# Designing an antibody Fv against formate dehydrogenase subunit delta

Target, bacterial formate dehydrogenase subunit delta: MRTQREQLLVMLNQIIDNNSYDRSPEQTADATATHLQKFWARSMKQQIIAYMDEDGSELCETGRLAVQKLQSI

Starting Fv, numbered sequentially along each chain: VH: QVQLVESGGGLVKPGGSLRLSCAASGFTFSKSVMSWVRQAPGKGLEWVGRILSKPMGGTTDYAAPVKGRFTFSRDDSKNTLYLQMSSLKTEDTALYYCTTFGEVFTGTPTLVEYWGQGTLVTVSS VL: DIQMTQSPSSLSASVGDRVTITCRASQSISKELNWYQQKPGKAPKFLIYAASKLTGGVPSRFRGSGSGTDFTLTISSLQPEDFATYYCQQDDSDAHTFGQGTKVEIK

Predicted starting complex, target first:
Amino acid sequence: MRTQREQLLVMLNQIIDNNSYDRSPEQTADATATHLQKFWARSMKQQIIAYMDEDGSELCETGRLAVQKLQSI
Amino acid sequence: QVQLVESGGGLVKPGGSLRLSCAASGFTFSKSVMSWVRQAPGKGLEWVGRILSKPMGGTTDYAAPVKGRFTFSRDDSKNTLYLQMSSLKTEDTALYYCTTFGEVFTGTPTLVEYWGQGTLVTVSS
Amino acid sequence: DIQMTQSPSSLSASVGDRVTITCRASQSISKELNWYQQKPGKAPKFLIYAASKLTGGVPSRFRGSGSGTDFTLTISSLQPEDFATYYCQQDDSDAHTFGQGTKVEIK
């Protein structure tokens, strides 16, 4: 059974994977951040940003970049 | 082919209740975010609310005018979205649409938004 | 809820005209602004998301711009099929509010 944080990380990694074809890591992060901003509830976005600010150890490099882009919106 | 079919609209008196249904097909309903949008006759669009997919937490958000009176639910085994309306007011008179972008859980981008035909709710004495 | 105010409420134009519609949010919504087109008796059509990104099949004469509180939809050369009502919608907050609409009519 997954915690909410673990579920968000699974979803984030799947979004990254689905947006990585024929793209640089920067382009993938842009597409990922756009998806999170459009489709994730505010509480989900706040949770992933807080995770990055507190620890973030389970975010891959592209995931960190996507969440940083999300935070700067 | 994605299809959304609303039903359950009708005439109801102020203070009454009504349950709308939205039957969905052509996409993975259990991974979708579903919304209701209404439009009073001759008026503009008004967002009513949304319900997240169960993997995303299954939570609901409602527009302020309907909060506390309207409740969304979903039955993923029947591919059906429900809108339970209570304490209906004349200003709730509208054509009610269900809408979706289809599956959004895995991040496969779909930029097509699907709308049903709408079901008419008339709240009148 | 975030209020969205469109201007003008209606306008009359001829085929070939440049048409500009504005949308103002009651607070900053970054670039989280959508545009919809609705013809009489039809469901709305999703045109633009993220202020400026066209959805598939939308002609390039449609252009969205803006950030923060002020947004613009421009139709560079109005075509007969473009006579419709246009709505902005913010999706920055969890309550995805619409503007009141702008009706574009044939002169």

All structures and binding effects described here are computed, not measured.

## Around target M44, Q37 and K38

What does heavy-chain M56→A/V104→I do?

Result: The candidate is predicted to bind worse than the starting design, which remains the incumbent. Originally, M56 lies against target M11 and M44, while V104 meets target F39 and hydrogen-bonds through its backbone to H35. The candidate has no reliable pose, and neither mutation can be singled out.

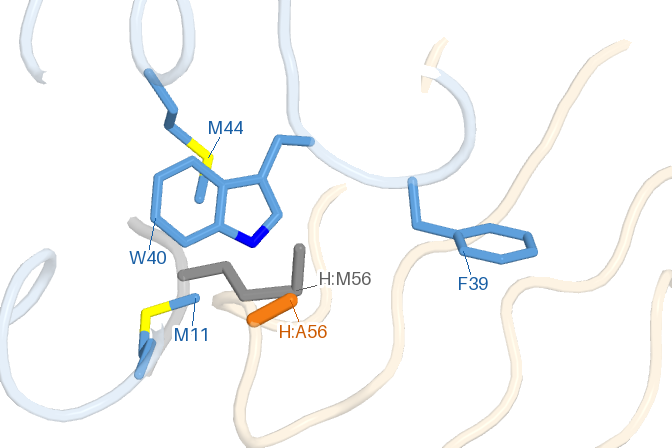
Heavy-chain M56→A beside target M11, F39, W40 and M44, with the old side chain gray, the new one orange and target residues blue. The close-ups each come from a single predicted structure, whose polar contacts are dashed; the text follows the consensus of the predictions, so the two can differ.

How does light-chain E32→L/D94→K fare?

Result: Predicted binding weakens. In the incumbent, E32 rests against target Q37, and D94 contacts target A41 and hydrogen-bonds to the R42 backbone. The new placement is uncertain, but removing acids and adding lysine near an arginine may be electrostatically unfavorable.

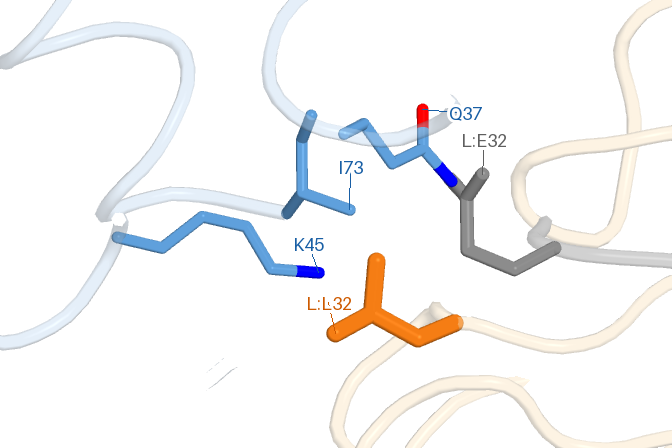
Light-chain E32→L near target Q37, K45 and I73.

What about heavy-chain R50→L with light-chain S30→T/Y49→F?

Result: This candidate is predicted to bind worse. Beforehand, R50 grazes target A41, S30 meets target I73, and framework Y49 leans on target K38. With no dependable pose afterward, the contacts cannot explain the loss.

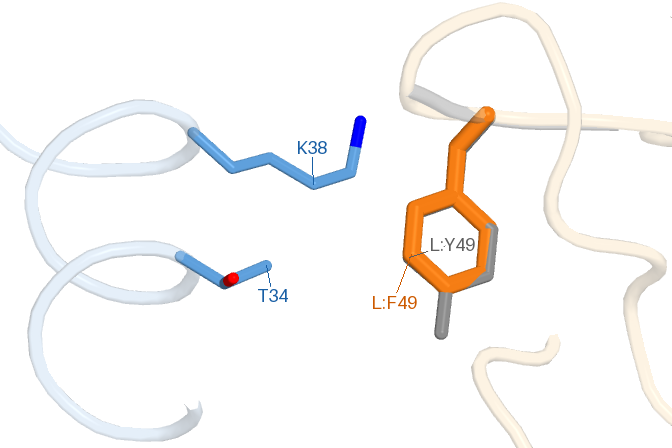
Light-chain Y49→F, overlaid on the earlier pose, with target T34 and K38.

## The light chain at target K38 and R42

What happens with light-chain D92→Y?

Result: The mutation is predicted to strengthen binding, and the candidate becomes the incumbent. This CDR-L3 position trades a hydrogen bond to target Q37 for packing against target R42, plausibly because an aromatic ring suits arginine's long, flat-ended side chain. Light-chain E32 picks up the bond to Q37 and forms a salt bridge with R42, while heavy-chain F105 gains contact with target I15.

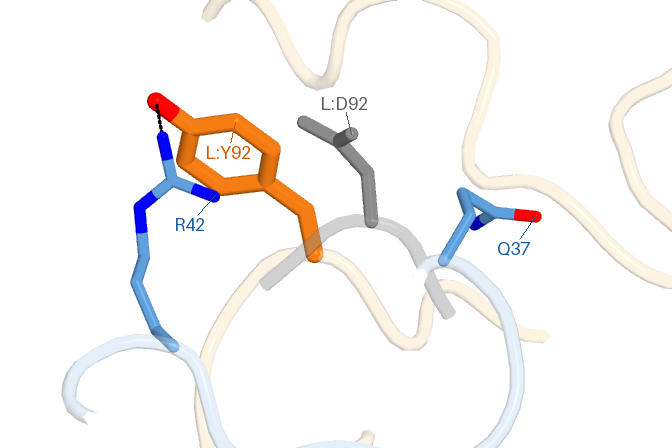
Light-chain D92→Y beside target Q37 and R42.

Does heavy-chain F105→Y with light-chain D91→Q change anything?

Result: Predicted binding is about the same, so the incumbent stays. Y105 only brushes target I15, where phenylalanine sat snugly. Q91 replaces the salt bridge to target K38 with hydrogen bonds to that lysine and to the Q37 and K38 backbone. These may compensate for the lost charge, though the mutations could also offset each other.

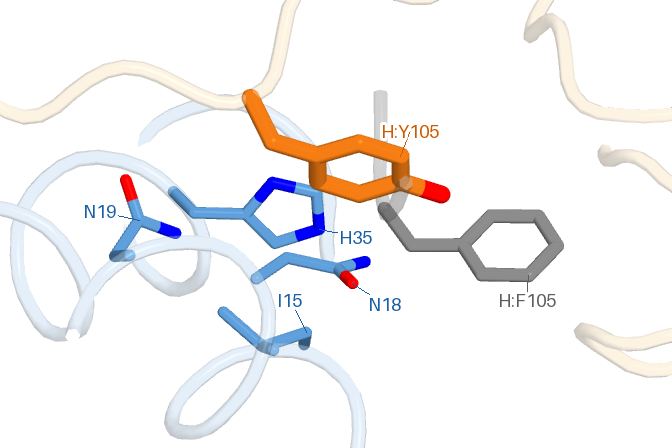
Heavy-chain F105→Y with target I15, N18, N19 and H35, the old binder overlaid on the new pose.

And light-chain N34→P?

Result: Predicted binding is essentially unchanged, and the mutation is not kept. Either residue makes only glancing contact with target K38. Heavy-chain P55 gains a backbone hydrogen bond to target Q7, with no evident net benefit.

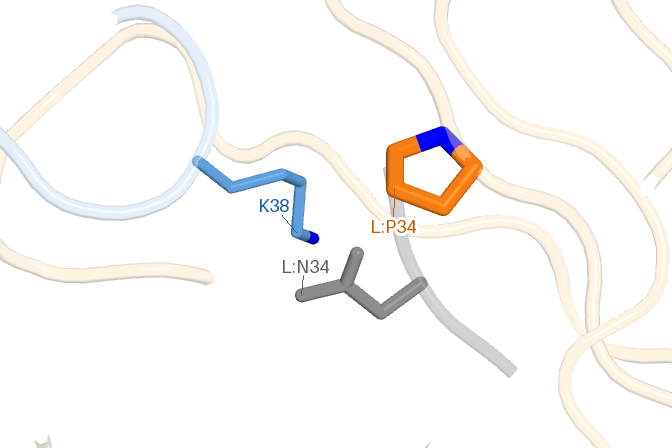
Light-chain N34→P near target K38.

What comes of light-chain Y49→K/Y92→E/D94→E?

Result: The candidate is predicted to bind far worse. In the incumbent, Y49 sits against target T34, Y92 against target R42, and D94 at target A41 and the R42 backbone. No trustworthy pose emerges, but losing the aromatic surfaces may cost more than an extra acid near R42 can repay.

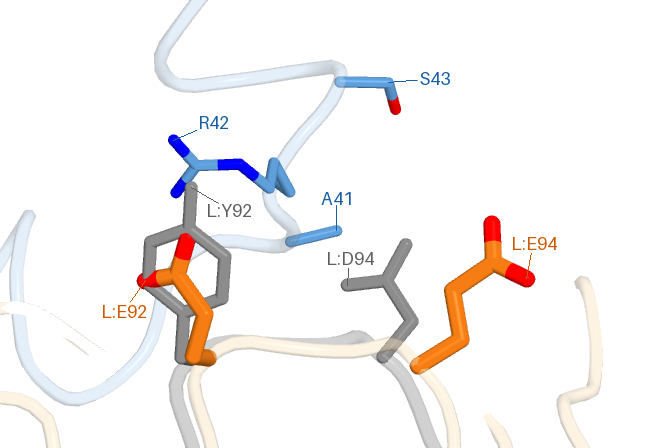
Light-chain D94→E and Y92→E, overlaid on the earlier pose, with target A41, R42 and S43.

## The heavy-chain loops and their neighbors

What is the effect of heavy-chain P55→E/P109→F?

Result: The pair is predicted to strengthen binding and is carried forward. In CDR-H2, P55 only skimmed target Q7 and M11, whereas E55 settles against M11. In CDR-H3, P109 had no persistent contact, whereas F109 reaches target A31. Both larger side chains seem to cover more helix surface, and their contributions cannot be separated.

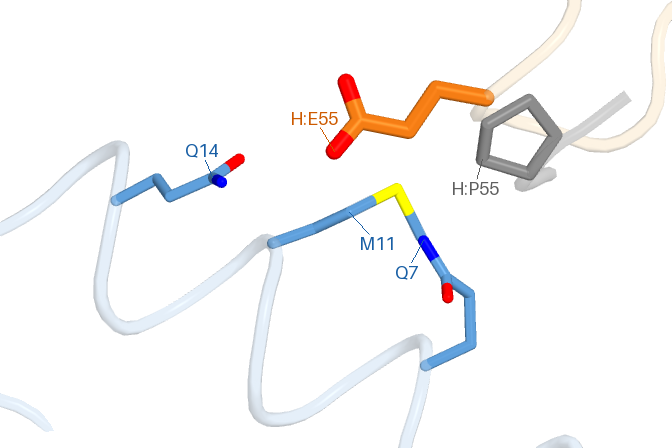
Heavy-chain P55→E beside target Q7, M11 and Q14.

How does heavy-chain K31→Q/L52→F/F101→S perform?

Result: Predicted binding weakens sharply. Position 31 loses its faint touch on target Q14. F52 presses against target A41, previously only grazed, while light-chain D94 loses that contact. S101 still meets target F39 but no longer covers K38. Losing the ring may be the main cost, and a new salt bridge from heavy-chain E113 to K38 does not rescue the candidate.

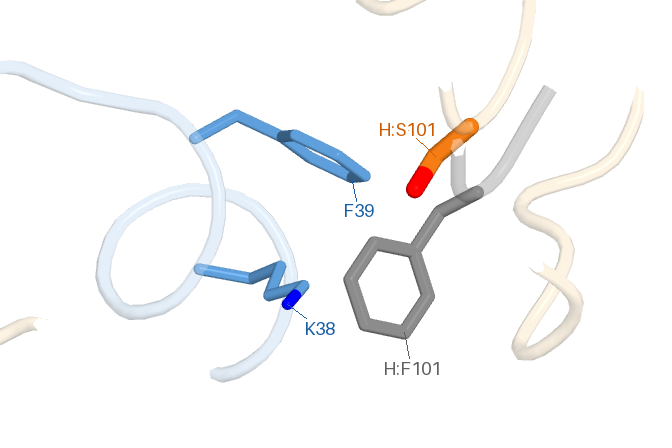
Heavy-chain F101→S beside target K38 and F39.

What follows from heavy-chain M56→A/F101→Y with light-chain K53→R?

Result: This candidate is predicted to bind far better and becomes the incumbent. R53 forms a salt bridge with target D30, where lysine had no steady partner. Y101 preserves the aromatic contact with target K38 and F39, and A56 keeps target M44 while giving up W40. Heavy-chain L52 and L111 gain contact with target A41 and T34 respectively, while F105 leaves target I15.

The salt bridge is an appealing explanation, but no mutation is isolated. M56→A also appeared in the first, weaker candidate, so its value may depend on its companions.

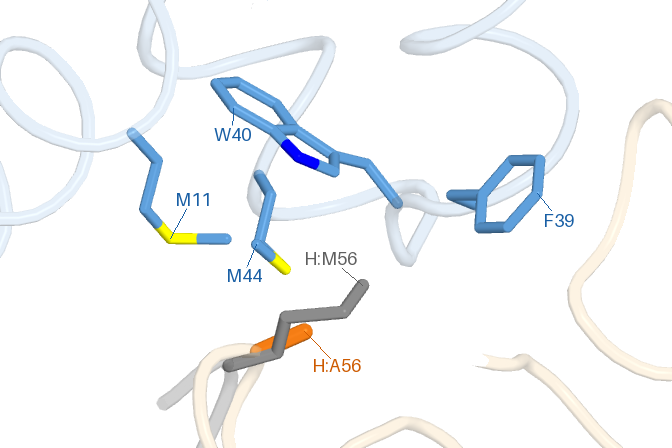
Heavy-chain M56→A with target M11, F39, W40 and M44.

What does heavy-chain A56→L with light-chain D91→P do?

Result: The pair is predicted to weaken binding greatly. A56 had nestled against target M44, and D91 had hydrogen-bonded to target Q37 and paired with K38. The new pose is unresolved, but proline cannot supply those polar interactions and may distort CDR-L3.

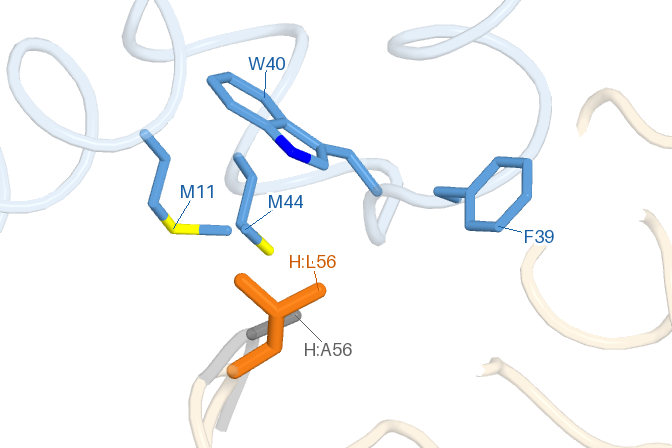
Heavy-chain A56→L, overlaid on the earlier pose, with target M11, F39, W40 and M44.

## Target residues Q37 to R42

What about heavy-chain V33→Y/G107→Y with light-chain D94→S?

Result: Predicted binding is much weaker. In the incumbent, V33 contacts target F39, G107 just reaches target R23, and D94 hydrogen-bonds to the target R42 backbone. The tyrosines might crowd the interface, though there is no reliable pose to confirm it.

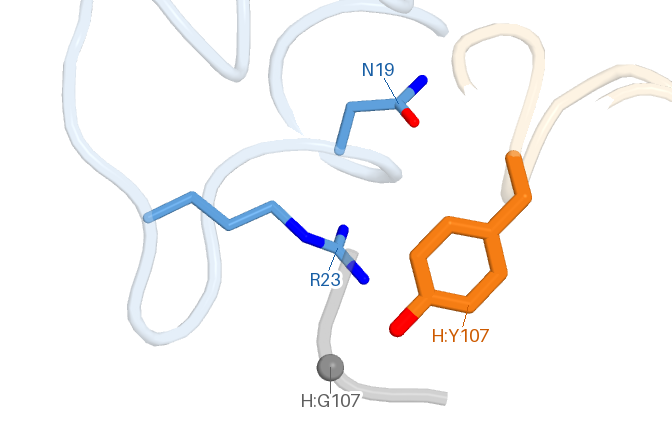
Heavy-chain G107→Y, overlaid on the earlier pose, near target N19 and R23.

How does heavy-chain V33→Y/Y101→S with light-chain Y92→E compare?

Result: It is predicted to bind far worse. The mutations alter the V33 contact with target F39 and remove the rings lying against target K38, F39 and R42. The binding geometry is uncertain, but the loss is consistent with earlier candidates carrying S101 or E92.

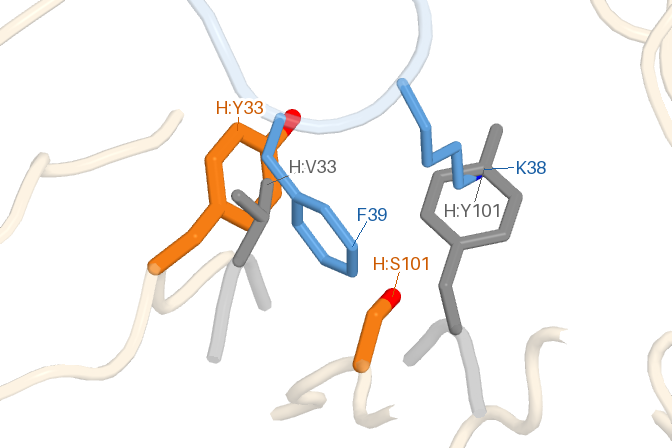
Heavy-chain V33→Y and Y101→S with target K38 and F39.

What happens with heavy-chain S32→R/R50→K and light-chain Y92→D?

Result: Predicted binding drops steeply, and no credible pose is found. S32 and R50 had only marginal contact with target F39 and A41, whereas Y92 lay along target R42 and hydrogen-bonded to it through its backbone. Restoring aspartate undoes an earlier gain, which probably explains part of the drop.

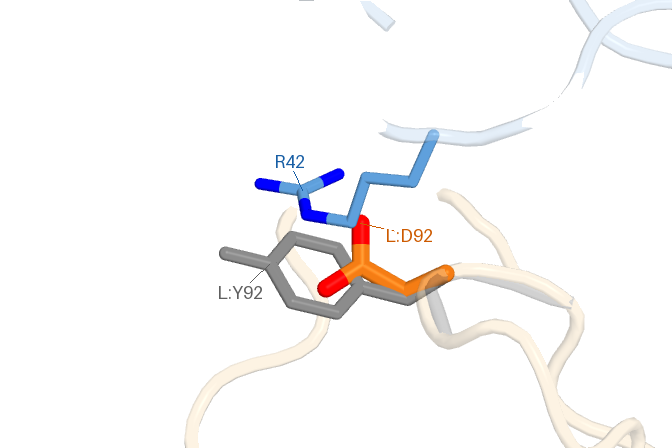
Light-chain Y92→D, overlaid on the earlier pose, beside target R42.

What does light-chain D91→H do alone?

Result: It is predicted to weaken binding severely. The salt bridge to target K38 disappears, histidine bonds to the backbone of target Q37 and W40, and the pose shifts. Heavy-chain V33, L52 and E55 lose their respective contacts with target F39, A41 and M11. Heavy-chain K31 gains target Q14 and D17, and L52 moves to M11, without making up the loss. The earlier Q91 still bonded to K38, suggesting that engaging this lysine matters more than charge itself.

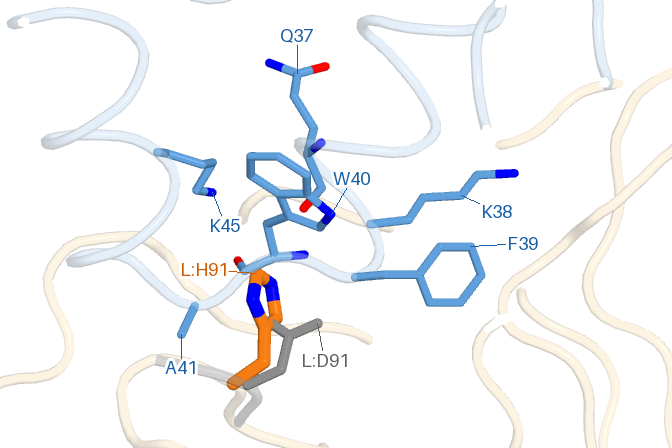
Light-chain D91→H with target Q37, K38, F39, W40, A41 and K45, the old binder overlaid on the new pose.

And heavy-chain Y101→L/G107→S with light-chain D94→W?

Result: The candidate is predicted to bind much worse. It replaces the ring over target K38 and F39, the flexible glycine near target R23, and the aspartate bonded to the target R42 backbone. Any of these could matter, and the uncertain pose cannot distinguish them.

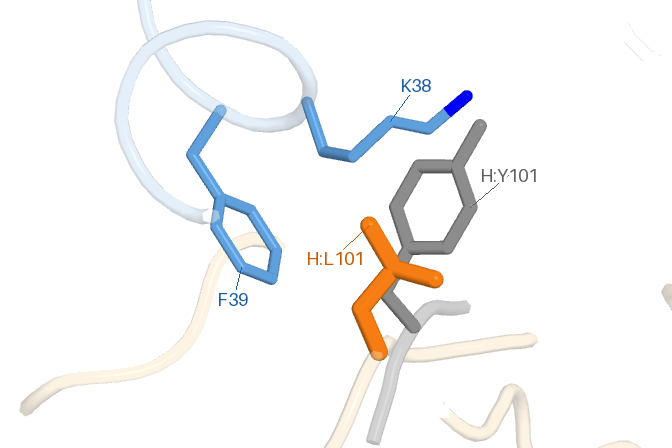
Heavy-chain Y101→L beside target K38 and F39.

## The whole interface

The best design carries heavy-chain P55→E/M56→A/F101→Y/P109→F and light-chain K53→R/D92→Y. It has a confidently modelled interface and is predicted to bind far better than the start.

Final sequence: VH: QVQLVESGGGLVKPGGSLRLSCAASGFTFSKSVMSWVRQAPGKGLEWVGRILSKEAGGTTDYAAPVKGRFTFSRDDSKNTLYLQMSSLKTEDTALYYCTTYGEVFTGTFTLVEYWGQGTLVTVSS VL: DIQMTQSPSSLSASVGDRVTITCRASQSISKELNWYQQKPGKAPKFLIYAASRLTGGVPSRFRGSGSGTDFTLTISSLQPEDFATYYCQQDYSDAHTFGQGTKVEIK

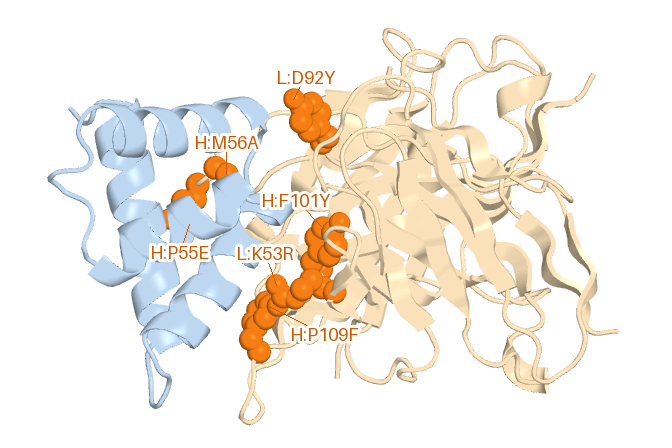
The final complex, with the target pale blue, the binder pale orange and side chains that differ from the start as orange spheres.

The predictions favor a binder centered on target Q37, K38, F39 and R42. The clearest evidence, from single mutations, supports tyrosine at light-chain 92 against R42 and a partner for K38 at light-chain 91, where aspartate serves and glutamine may substitute. Combined mutations point to an aromatic ring at heavy-chain 101 over K38 and F39. They also support keeping light-chain E32, which pairs with target R42 and K45, and D94 at the R42 backbone.

At the edges, the favored design places light-chain R53 at target D30, heavy-chain F109 over target A31 and T34, and heavy-chain E55 and A56 against target M11 and M44. These mutations were gained only in groups.

The predictions argue against histidine at light-chain 91 and acids at light-chain 92. More tentatively, they disfavor proline at light-chain 91, replacing light-chain D94, removing the ring at heavy-chain 101, and enlarging heavy-chain V33 or G107.